A phenylalanine on a loop of the target, a Clp R domain-containing protein from Mycobacterium, marks one edge of the site. The rest of that loop offers backbone for strand pairing, while neighbouring helices present a hydrophobic patch bordered by basic side chains.

Target sequence: MLSSDGITSRDLAWALTQLGSAAKRALRRAHDEAYHRQNDHISSLHLLLALMAERSDPVVRALQSRTNGLSALTAAVEEAQGPQRTPRFIHLVYAPNAKSIVFHAARRSKAVGSTDTTPAHMWWALSRHPHSRAGALLFHFDQLDYVERLTQKPF

Starting design, a 66-residue minibinder: MDAPVAFVEREFAGDDNVTPFELRELSDDVAAVLARDPNGTILFYFLKDEDSDDFYFLGFEPEDDD

Here is the predicted structure of the unmutated complex.
Amino acid sequence: MLSSDGITSRDLAWALTQLGSAAKRALRRAHDEAYHRQNDHISSLHLLLALMAERSDPVVRALQSRTNGLSALTAAVEEAQGPQRTPRFIHLVYAPNAKSIVFHAARRSKAVGSTDTTPAHMWWALSRHPHSRAGALLFHFDQLDYVERLTQKPF
Amino acid sequence: MDAPVAFVEREFAGDDNVTPFELRELSDDVAAVLARDPNGTILFYFLKDEDSDDFYFLGFEPEDDD
Repeated sequence: MLSSDGITSRDLAWALTQLGSAAKRALRRAHDEAYHRQNDHISSLHLLLALMAERSDPVVRALQSRTNGLSALTAAVEEAQGPQRTPRFIHLVYAPNAKSIVFHAARRSKAVGSTDTTPAHMWWALSRHPHSRAGALLFHFDQLDYVERLTQKPF
Repeated sequence: MDAPVAFVEREFAGDDNVTPFELRELSDDVAAVLARDPNGTILFYFLKDEDSDDFYFLGFEPEDDD
């Protein structure tokens, strides 16, 4: 059961300490995407967009090679997040699914013996949240099972 | 003075009645500023770049109550 009330602030704090360099870049970008759209939360969609922005990532490269294409998925994610807006300071909290994705990416990292959380662990965690907005879009574009298969083994 | 605490004071202390009271270094490159508002404690998260003195604000959340 993936519960919206299962991830505490202590869990998120721990998960943040586990981030490797590439995962940190992804999280900073996810914050920037939310900020520049005046979104209320850092959501699974912001995480997905941030992960897709790293063109050298093996999962991103694999997605680019499929017939459904990365550009269609990117356009759908950007449309779902809404338009760019003049930034102002607003409440930017982590949505429950975004916290869960970050936490479970860190848990995955430890389960597979990694030193730190990588984008591959975050992609795996996304694939394990089919009811999140990001998971639903990946499913809509027939990428959800593919991402899970790609990330079953450590890169 | 700590840049993360100064950020919270600058961006939140005015109309929000947010008063930072602790900088907690969670790891070499992750920190939280704890602050009080009328509703309780808030955690403000920051990434520190190991190769520079830059901090990057990641967002905030209320501290969980039991």

Nothing here has been measured, and every structure and effect on binding is a model's prediction.

At the start, binder Leu26, Val30 and Tyr45 cover the target helix that carries Ala13 and Leu16. Binder Leu47, Tyr56 and Leu58 meet the helix carrying Arg28, and the binder's fourth strand pairs with target Leu92. Binder Glu11 and Phe12 touch the loop phenylalanine, Phe89. Mutations always refer to the binder, and each candidate is built on the current lead, the best design so far.

## Candidate 1: V30Q/P62Y

The V30Q/P62Y variant is predicted to bind less tightly than the starting design, which stays the lead. Binder Val30, on the second strand, packs against target Leu16 and Thr17, while Pro62 only grazes target Ser9. The variant cannot be placed reliably, so its contacts are unknown. Polar glutamine may suit the leucine poorly, though the bulky tyrosine could also be responsible.

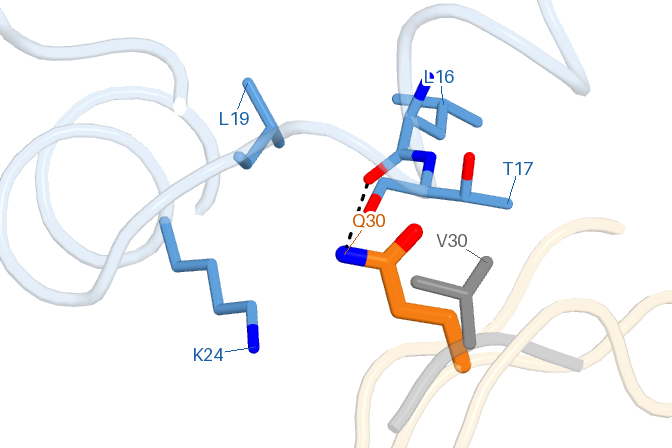
V30Q near target Leu16, Thr17 and Lys24, with the old side chain in gray, the new one in orange and target residues in blue. Dashes in these pictures mark polar contacts in a single prediction; a bond that most other predictions lack is treated as absent in the text.

## Candidate 2: E11N/E61R

Benchmarked against the current lead, E11N/E61R ranks far lower for predicted binding. In the lead, Glu11 on the binder's helix touches target Phe89, and Glu61 on the fourth strand forms a salt bridge with target Lys99. No trustworthy pose emerges. Repulsion between the new arginine and that lysine is plausible, but its effect cannot be separated from E11N.

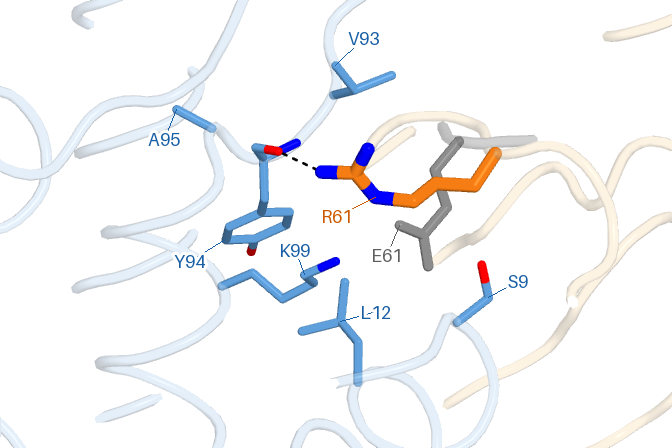
E61R with target Ser9, Leu12, Tyr94 and Lys99.

## Candidate 3: F57Y

Checked computationally, F57Y looks like an upgrade, and it becomes the current lead. On the fourth strand, binder Phe57 only skims target His31 and Phe89, whereas the tyrosine packs against Phe89. Binder Phe12 also reaches target Ile90, and Glu61 shifts its packing from target Ser9 to Lys99. A closer fit to the loop may explain the gain, since the added hydroxyl makes no evident hydrogen bond to the target.

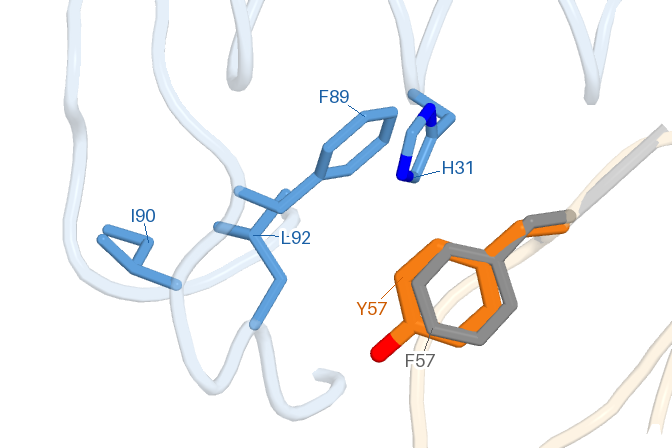
F57Y among target His31, Phe89, Ile90 and Leu92.

## Candidate 4: F60L/D64P

For F60L/D64P, predicted affinity falls, and the lead is unchanged. Binder Leu60 preserves the backbone pairing with target Leu92 and the packing on His91 and Val93, but no longer packs on Leu92 itself. In the binder's tail, Asp64 lies against target Thr8 and hydrogen bonds with Ser9. Proline, with neither a carboxylate nor a backbone NH, loses these bonds, which may be the larger cost.

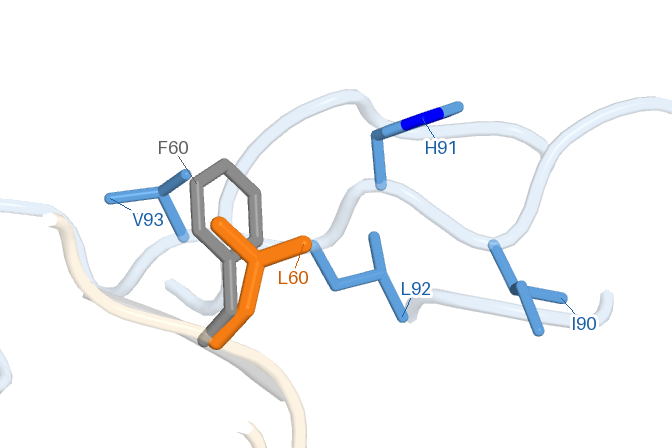
F60L beside target Ile90, His91, Leu92 and Val93.

## Candidate 5: E61D/D66Q

With E61D/D66Q, modelled binding probably stays about the same, so neither mutation is kept. The shorter binder Asp61 retains the salt bridge to target Lys99 but drops a hydrogen bond to the Tyr94 backbone. Binder Phe60 gains backbone pairing with that tyrosine, while binder Asp16 lets go of target His91. These exchanges may cancel out. Position 66 has no lasting contact in either form.

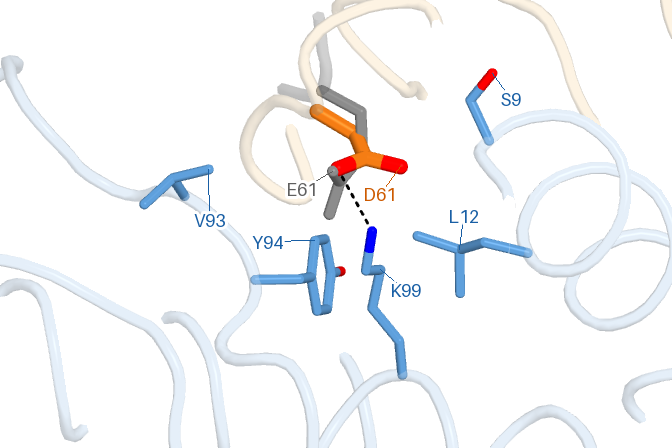
E61D with target Ser9, Leu12, Tyr94 and Lys99.

## Candidate 6: Y45K/F60Y

When Y45K/F60Y is introduced into the current lead, predicted binding declines sharply, and the pose becomes uncertain. In the lead, Tyr45 on the third strand covers target Leu12, Ala13 and Leu16, and Phe60 lies along target His91 to Val93. Putting a charged lysine on that hydrophobic patch is the likelier problem, although the extra hydroxyl at position 60 may contribute.

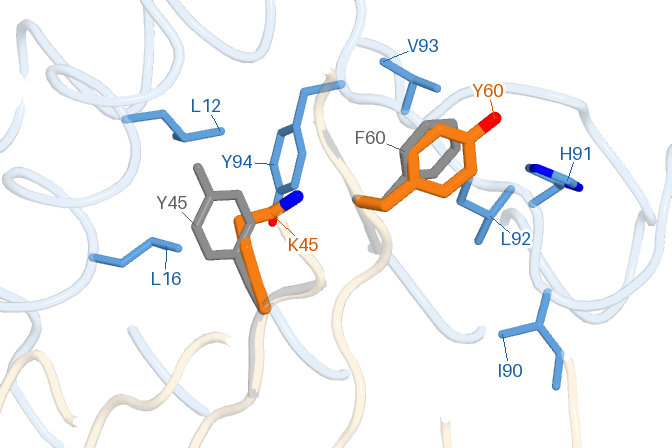
Y45K/F60Y with target Leu12, Leu16 and Ile90 to Tyr94.

## Candidate 7: L26R

Taken alone, L26R is expected to bind far less tightly than the current lead. Binder Leu26, on the first strand, rests on target Ala13, and the arginine variant has no dependable pose. An alanine offers a small nonpolar surface and nothing to balance a charge, so a long, basic side chain probably fits badly here.

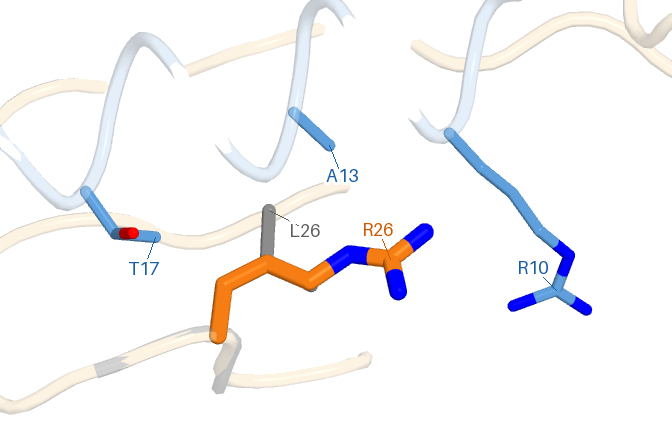
L26R near target Arg10, Ala13 and Thr17.

## Candidate 8: D2K/E61D

Set against the current lead, D2K/E61D ranks higher for predicted binding and replaces it. Binder Asp61 keeps the salt bridge to target Lys99 and adds packing on Ser9, while Phe60 gains backbone pairing with target Tyr94. Binder Tyr57 moves from target Phe89 to Ile90, and Phe7 and Glu11 also leave Phe89. Position 2 makes no steady contact before or after. Since E61D brought no gain alongside D66Q, these contacts do not settle why this pair fares better.

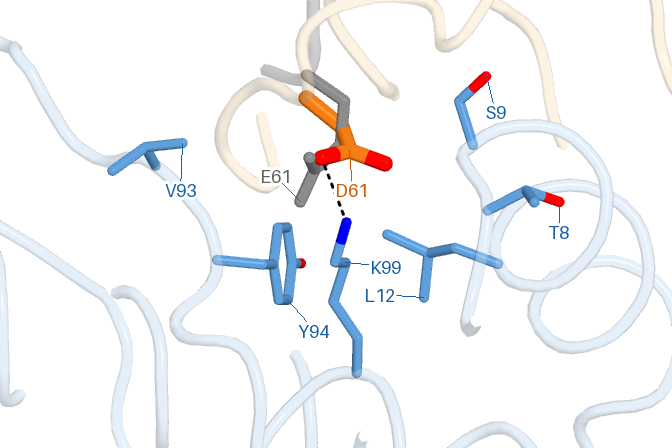
E61D with target Thr8, Ser9, Leu12, Tyr94 and Lys99.

## Candidate 9: F12I/V30E

In the model, F12I/V30E looks like a major downgrade, with no reliable placement on the target. In the lead, binder Phe12 packs on target Ile90 and His91, and Val30 on target Leu16. Isoleucine removes an aromatic face, and glutamate brings charge to a nonpolar contact. As with V30Q, a polar residue at position 30 accompanies a loss, but neither candidate isolates it.

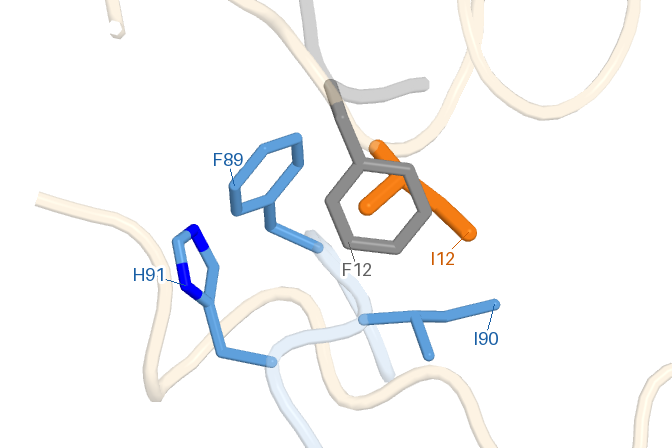
F12I, laid onto the earlier design's pose, beside target Phe89, Ile90 and His91.

## Candidate 10: D16L/F60L/D64P

For D16L/F60L/D64P, computed affinity drops steeply. Leucine at binder loop position 16 still touches target His91 but cannot make the aspartate's hydrogen bond to it. Binder Leu60 keeps its backbone pairing and Val93 contact while losing the packing on target His91 and Leu92, and Pro64 disengages from target Thr8 and Ser9. Losing polar anchors in separate places may outweigh the renewed packing of binder Phe7 and Tyr57 on target Phe89.

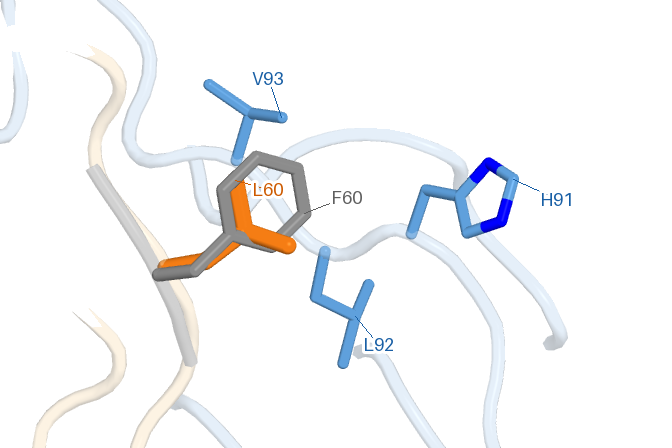
F60L against target His91, Leu92 and Val93.

## Candidate 11: Y57W/D64N

With Y57W/D64N, modelled binding probably deteriorates a great deal. Binder Trp57 packs on target His31 and Phe89 in place of Ile90. Binder Asn64 stays against target Thr8 but trades the hydrogen bonds with Ser9 for one to the Ile7 backbone. Ser9 lies at the start of a helix, where exposed NH groups tend to favor a carboxylate, so the neutral amide may be a poor substitute. The larger ring could also be costly.

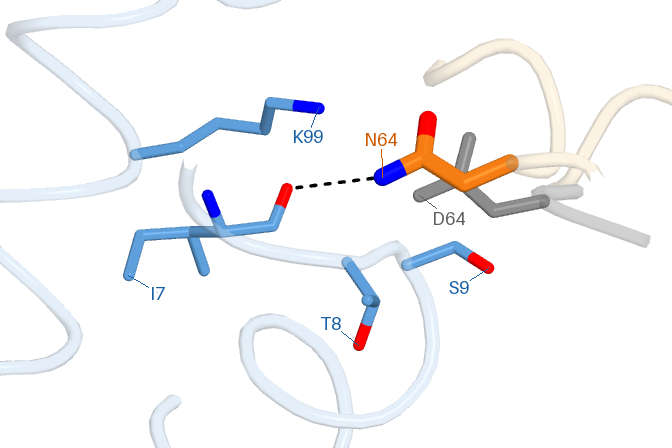
D64N beside target Ile7, Thr8, Ser9 and Lys99.

## Candidate 12: E11K/L47F

When E11K/L47F enters the current lead, predicted binding declines. Binder Lys11 gains a contact with target Phe89. On the third strand, Phe47 keeps the leucine's packing on target Lys24 and Arg28 and extends to Leu16, Leu19 and Leu27, while binder Leu58 loses Leu27. The ring may crowd its neighbour, or the lysine may be unwelcome. Either way, broader contact does not bring a better prediction.

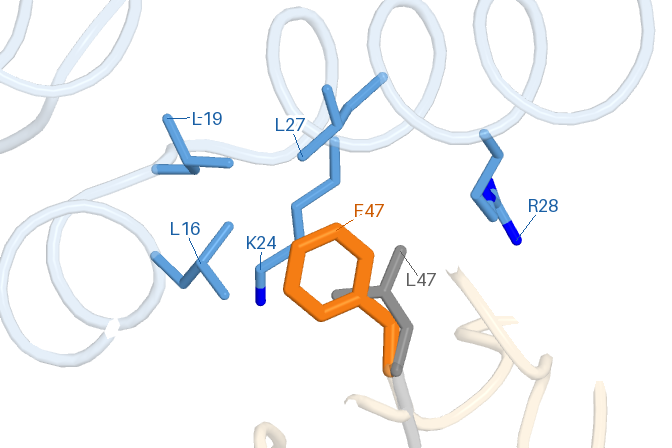
L47F among target Leu16, Leu19, Lys24, Leu27 and Arg28.

## Candidate 13: Y57F/F60L

The Y57F/F60L variant is predicted to bind more tightly than the current lead, and it takes over. The restored binder Phe57 leaves target Ile90 to pack on His31 and Phe89, and binder Phe7 and Glu11 return to Phe89. Leu60 gives up packing on target His91 and Leu92 but keeps Val93 and the backbone bonds to Leu92 and Tyr94. Binder Tyr56 switches a hydrogen bond from target Asp32 to Arg28. Because F57Y helped earlier, the preferred ring at position 57 seems to depend on its surroundings.

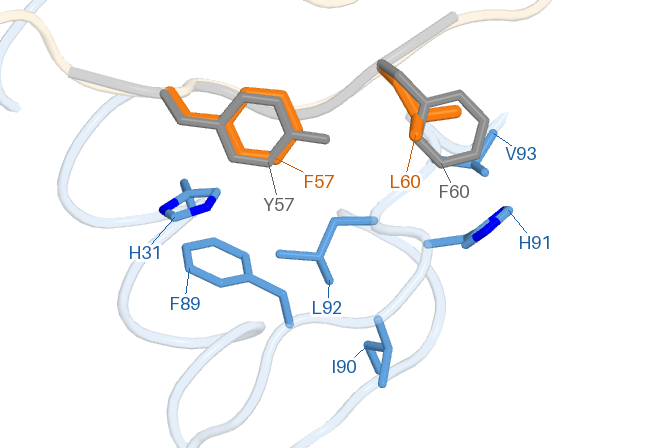
Y57F/F60L with target His31 and Phe89 to Val93.

## Candidate 14: A3R/D15R

Compared with the current lead, A3R/D15R ranks higher for predicted binding, and both mutations carry forward. Neither binder loop position held a steady contact before, and Arg3 still has none. Arg15 hydrogen bonds to the backbone of target Phe89, though it also approaches the like charge of target Arg88, and binder Tyr56 loses its bond to target Arg28. The new backbone bond is a plausible source of the gain, but A3R may share in it.

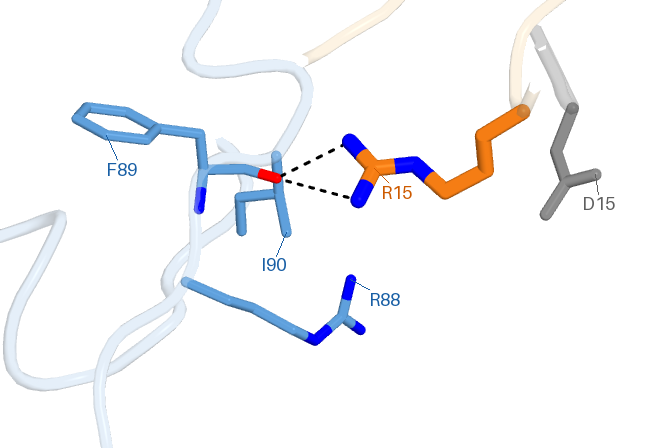
D15R beside target Arg88, Phe89 and Ile90.

## Candidate 15: F7H/L47H

Evaluated by computation, F7H/L47H looks like a severe downgrade. On the binder's helix, His7 loses the phenylalanine's packing against target Phe89. Binder His47 keeps target Lys24 but loses Arg28, and binder Tyr45 and Leu58 come away from target Leu12 and Leu27, respectively. The more polar imidazoles appear to loosen nonpolar packing on both the loop and the helices.

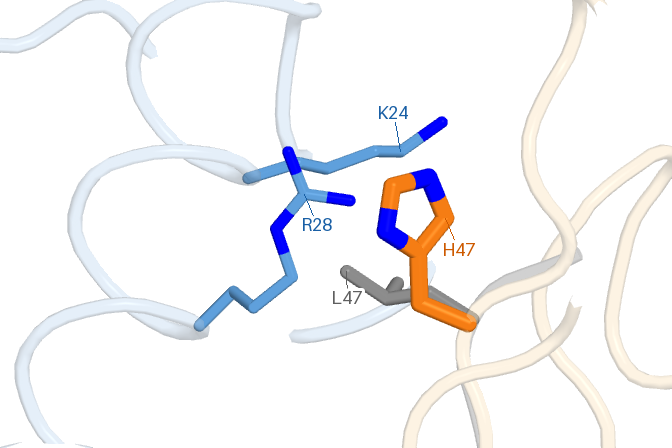
L47H with target Lys24 and Arg28.

## Candidate 16: S27H/Y45V

For S27H/Y45V, expected affinity falls a long way, and the model finds no convincing pose. In the lead, Ser27 on the first strand sits against target Thr17, where histidine may be too bulky. Valine at binder position 45 is hydrophobic but probably too short to span target Leu12, Ala13 and Leu16 as the ring does.

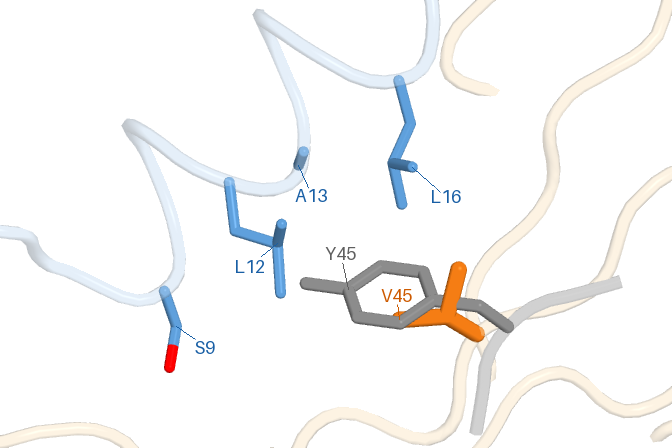
Y45V near target Ser9, Leu12, Ala13 and Leu16.

## Candidate 17: L26A/Y45K

With L26A/Y45K, predicted binding probably suffers heavily, and the pose is again unresolved. Binder Leu26 and Tyr45 both cover target Ala13 in the lead. Shrinking one and charging the other would strip much of the nonpolar cover from this helix, a reading consistent with the earlier mutations at both positions.

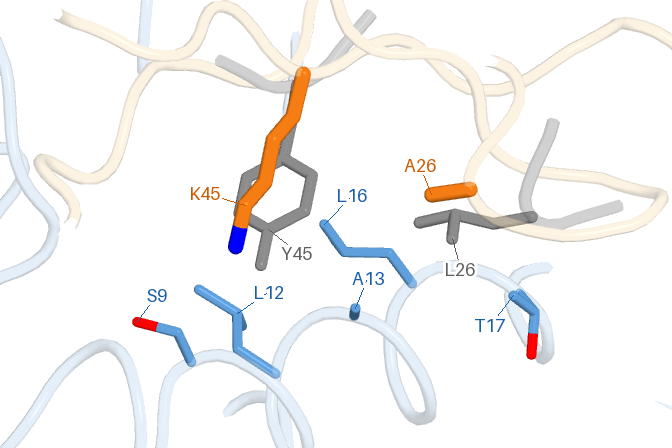
L26A/Y45K with target Ser9, Leu12, Ala13, Leu16 and Thr17.

## Candidate 18: D64P

When D64P is introduced by itself, predicted binding declines. Binder Asp64 packs on target Thr8 and hydrogen bonds to the Ser9 backbone, and proline maintains neither contact. This isolates a cost for the proline and suggests that it contributed to the losses in candidates 4 and 10.

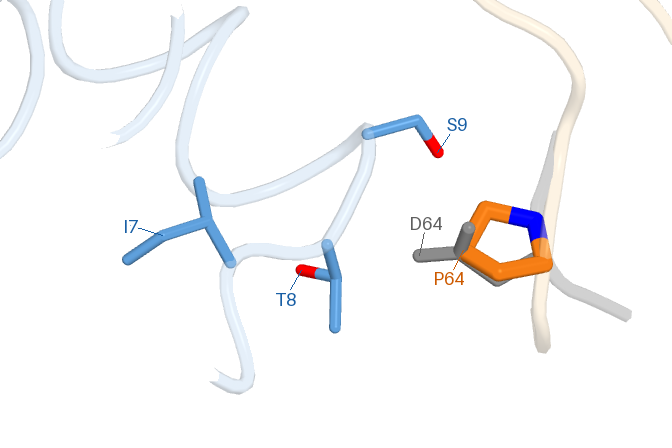
D64P beside target Ile7, Thr8 and Ser9.

## Candidate 19: Y45F/D53G/D61T

The Y45F/D53G/D61T variant is expected to bind more tightly than the current lead, and it is adopted. Binder Phe45 keeps the packing on target Leu12, Ala13 and Leu16 without the tyrosine's hydrogen bond to the Ser9 backbone. Binder Thr61 stays on Ser9 and Leu12 but gives up the salt bridge to target Lys99, and position 53 has no stable contact either way. The contacts do not explain the gain, though both lost polar interactions appear dispensable in this combination.

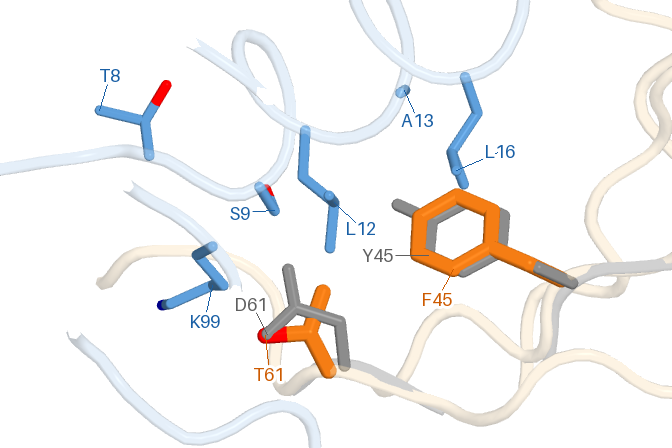
Y45F/D61T with target Thr8, Ser9, Leu12, Ala13, Leu16 and Lys99.

## What the target asks of a binder

Candidate 19 is the best design overall, with a confidently modelled interface and far better predicted binding than the start. It carries D2K/A3R/D15R/Y45F/D53G/F60L/E61T, with position 57 back at phenylalanine.

Final sequence: MKRPVAFVEREFAGRDNVTPFELRELSDDVAAVLARDPNGTILFFFLKDEDSGDFYFLGLTPEDDD

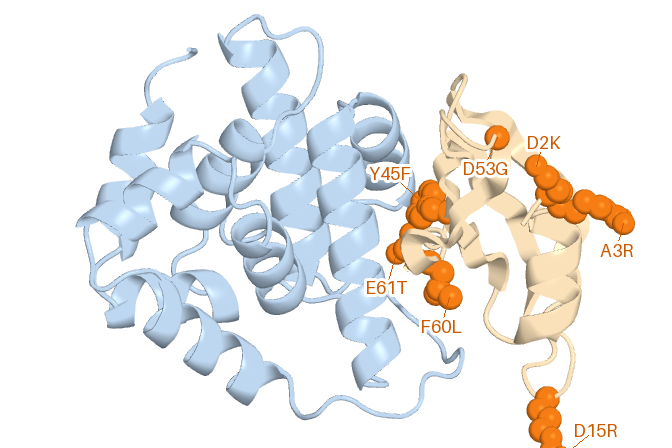
The whole final complex, with the target in pale blue, the binder in pale orange and side chains that differ from the start as orange spheres.

The predictions favor nonpolar cover over target Leu12, Ala13 and Leu16, supplied by an aromatic ring at binder position 45, leucine at 26 and valine at 30. They favor leucine at binder position 47, beside Leu58, against the helix bearing target Lys24 and Arg28. Binder Asp29 and Tyr56 also contact that helix but were never varied.

Along the target's loop, the preferred designs pair binder position 60 with the backbone of Leu92 and Tyr94, and leucine is sufficient there. They place aromatic rings at binder positions 7, 12 and 57 around target Phe89 to His91, with phenylalanine or tyrosine at 57 depending on context. Aspartate is favored at binder position 64, against target Thr8 and Ser9, while position 61 accepts an acid or threonine.

The clearest mutations to avoid are L26R and D64P, each predicted to weaken binding on its own. With less certainty, because these came in combination, the predictions also disfavor polar residues at binder position 30, lysine or valine at 45, rings at 47 and a positive charge facing target Lys99.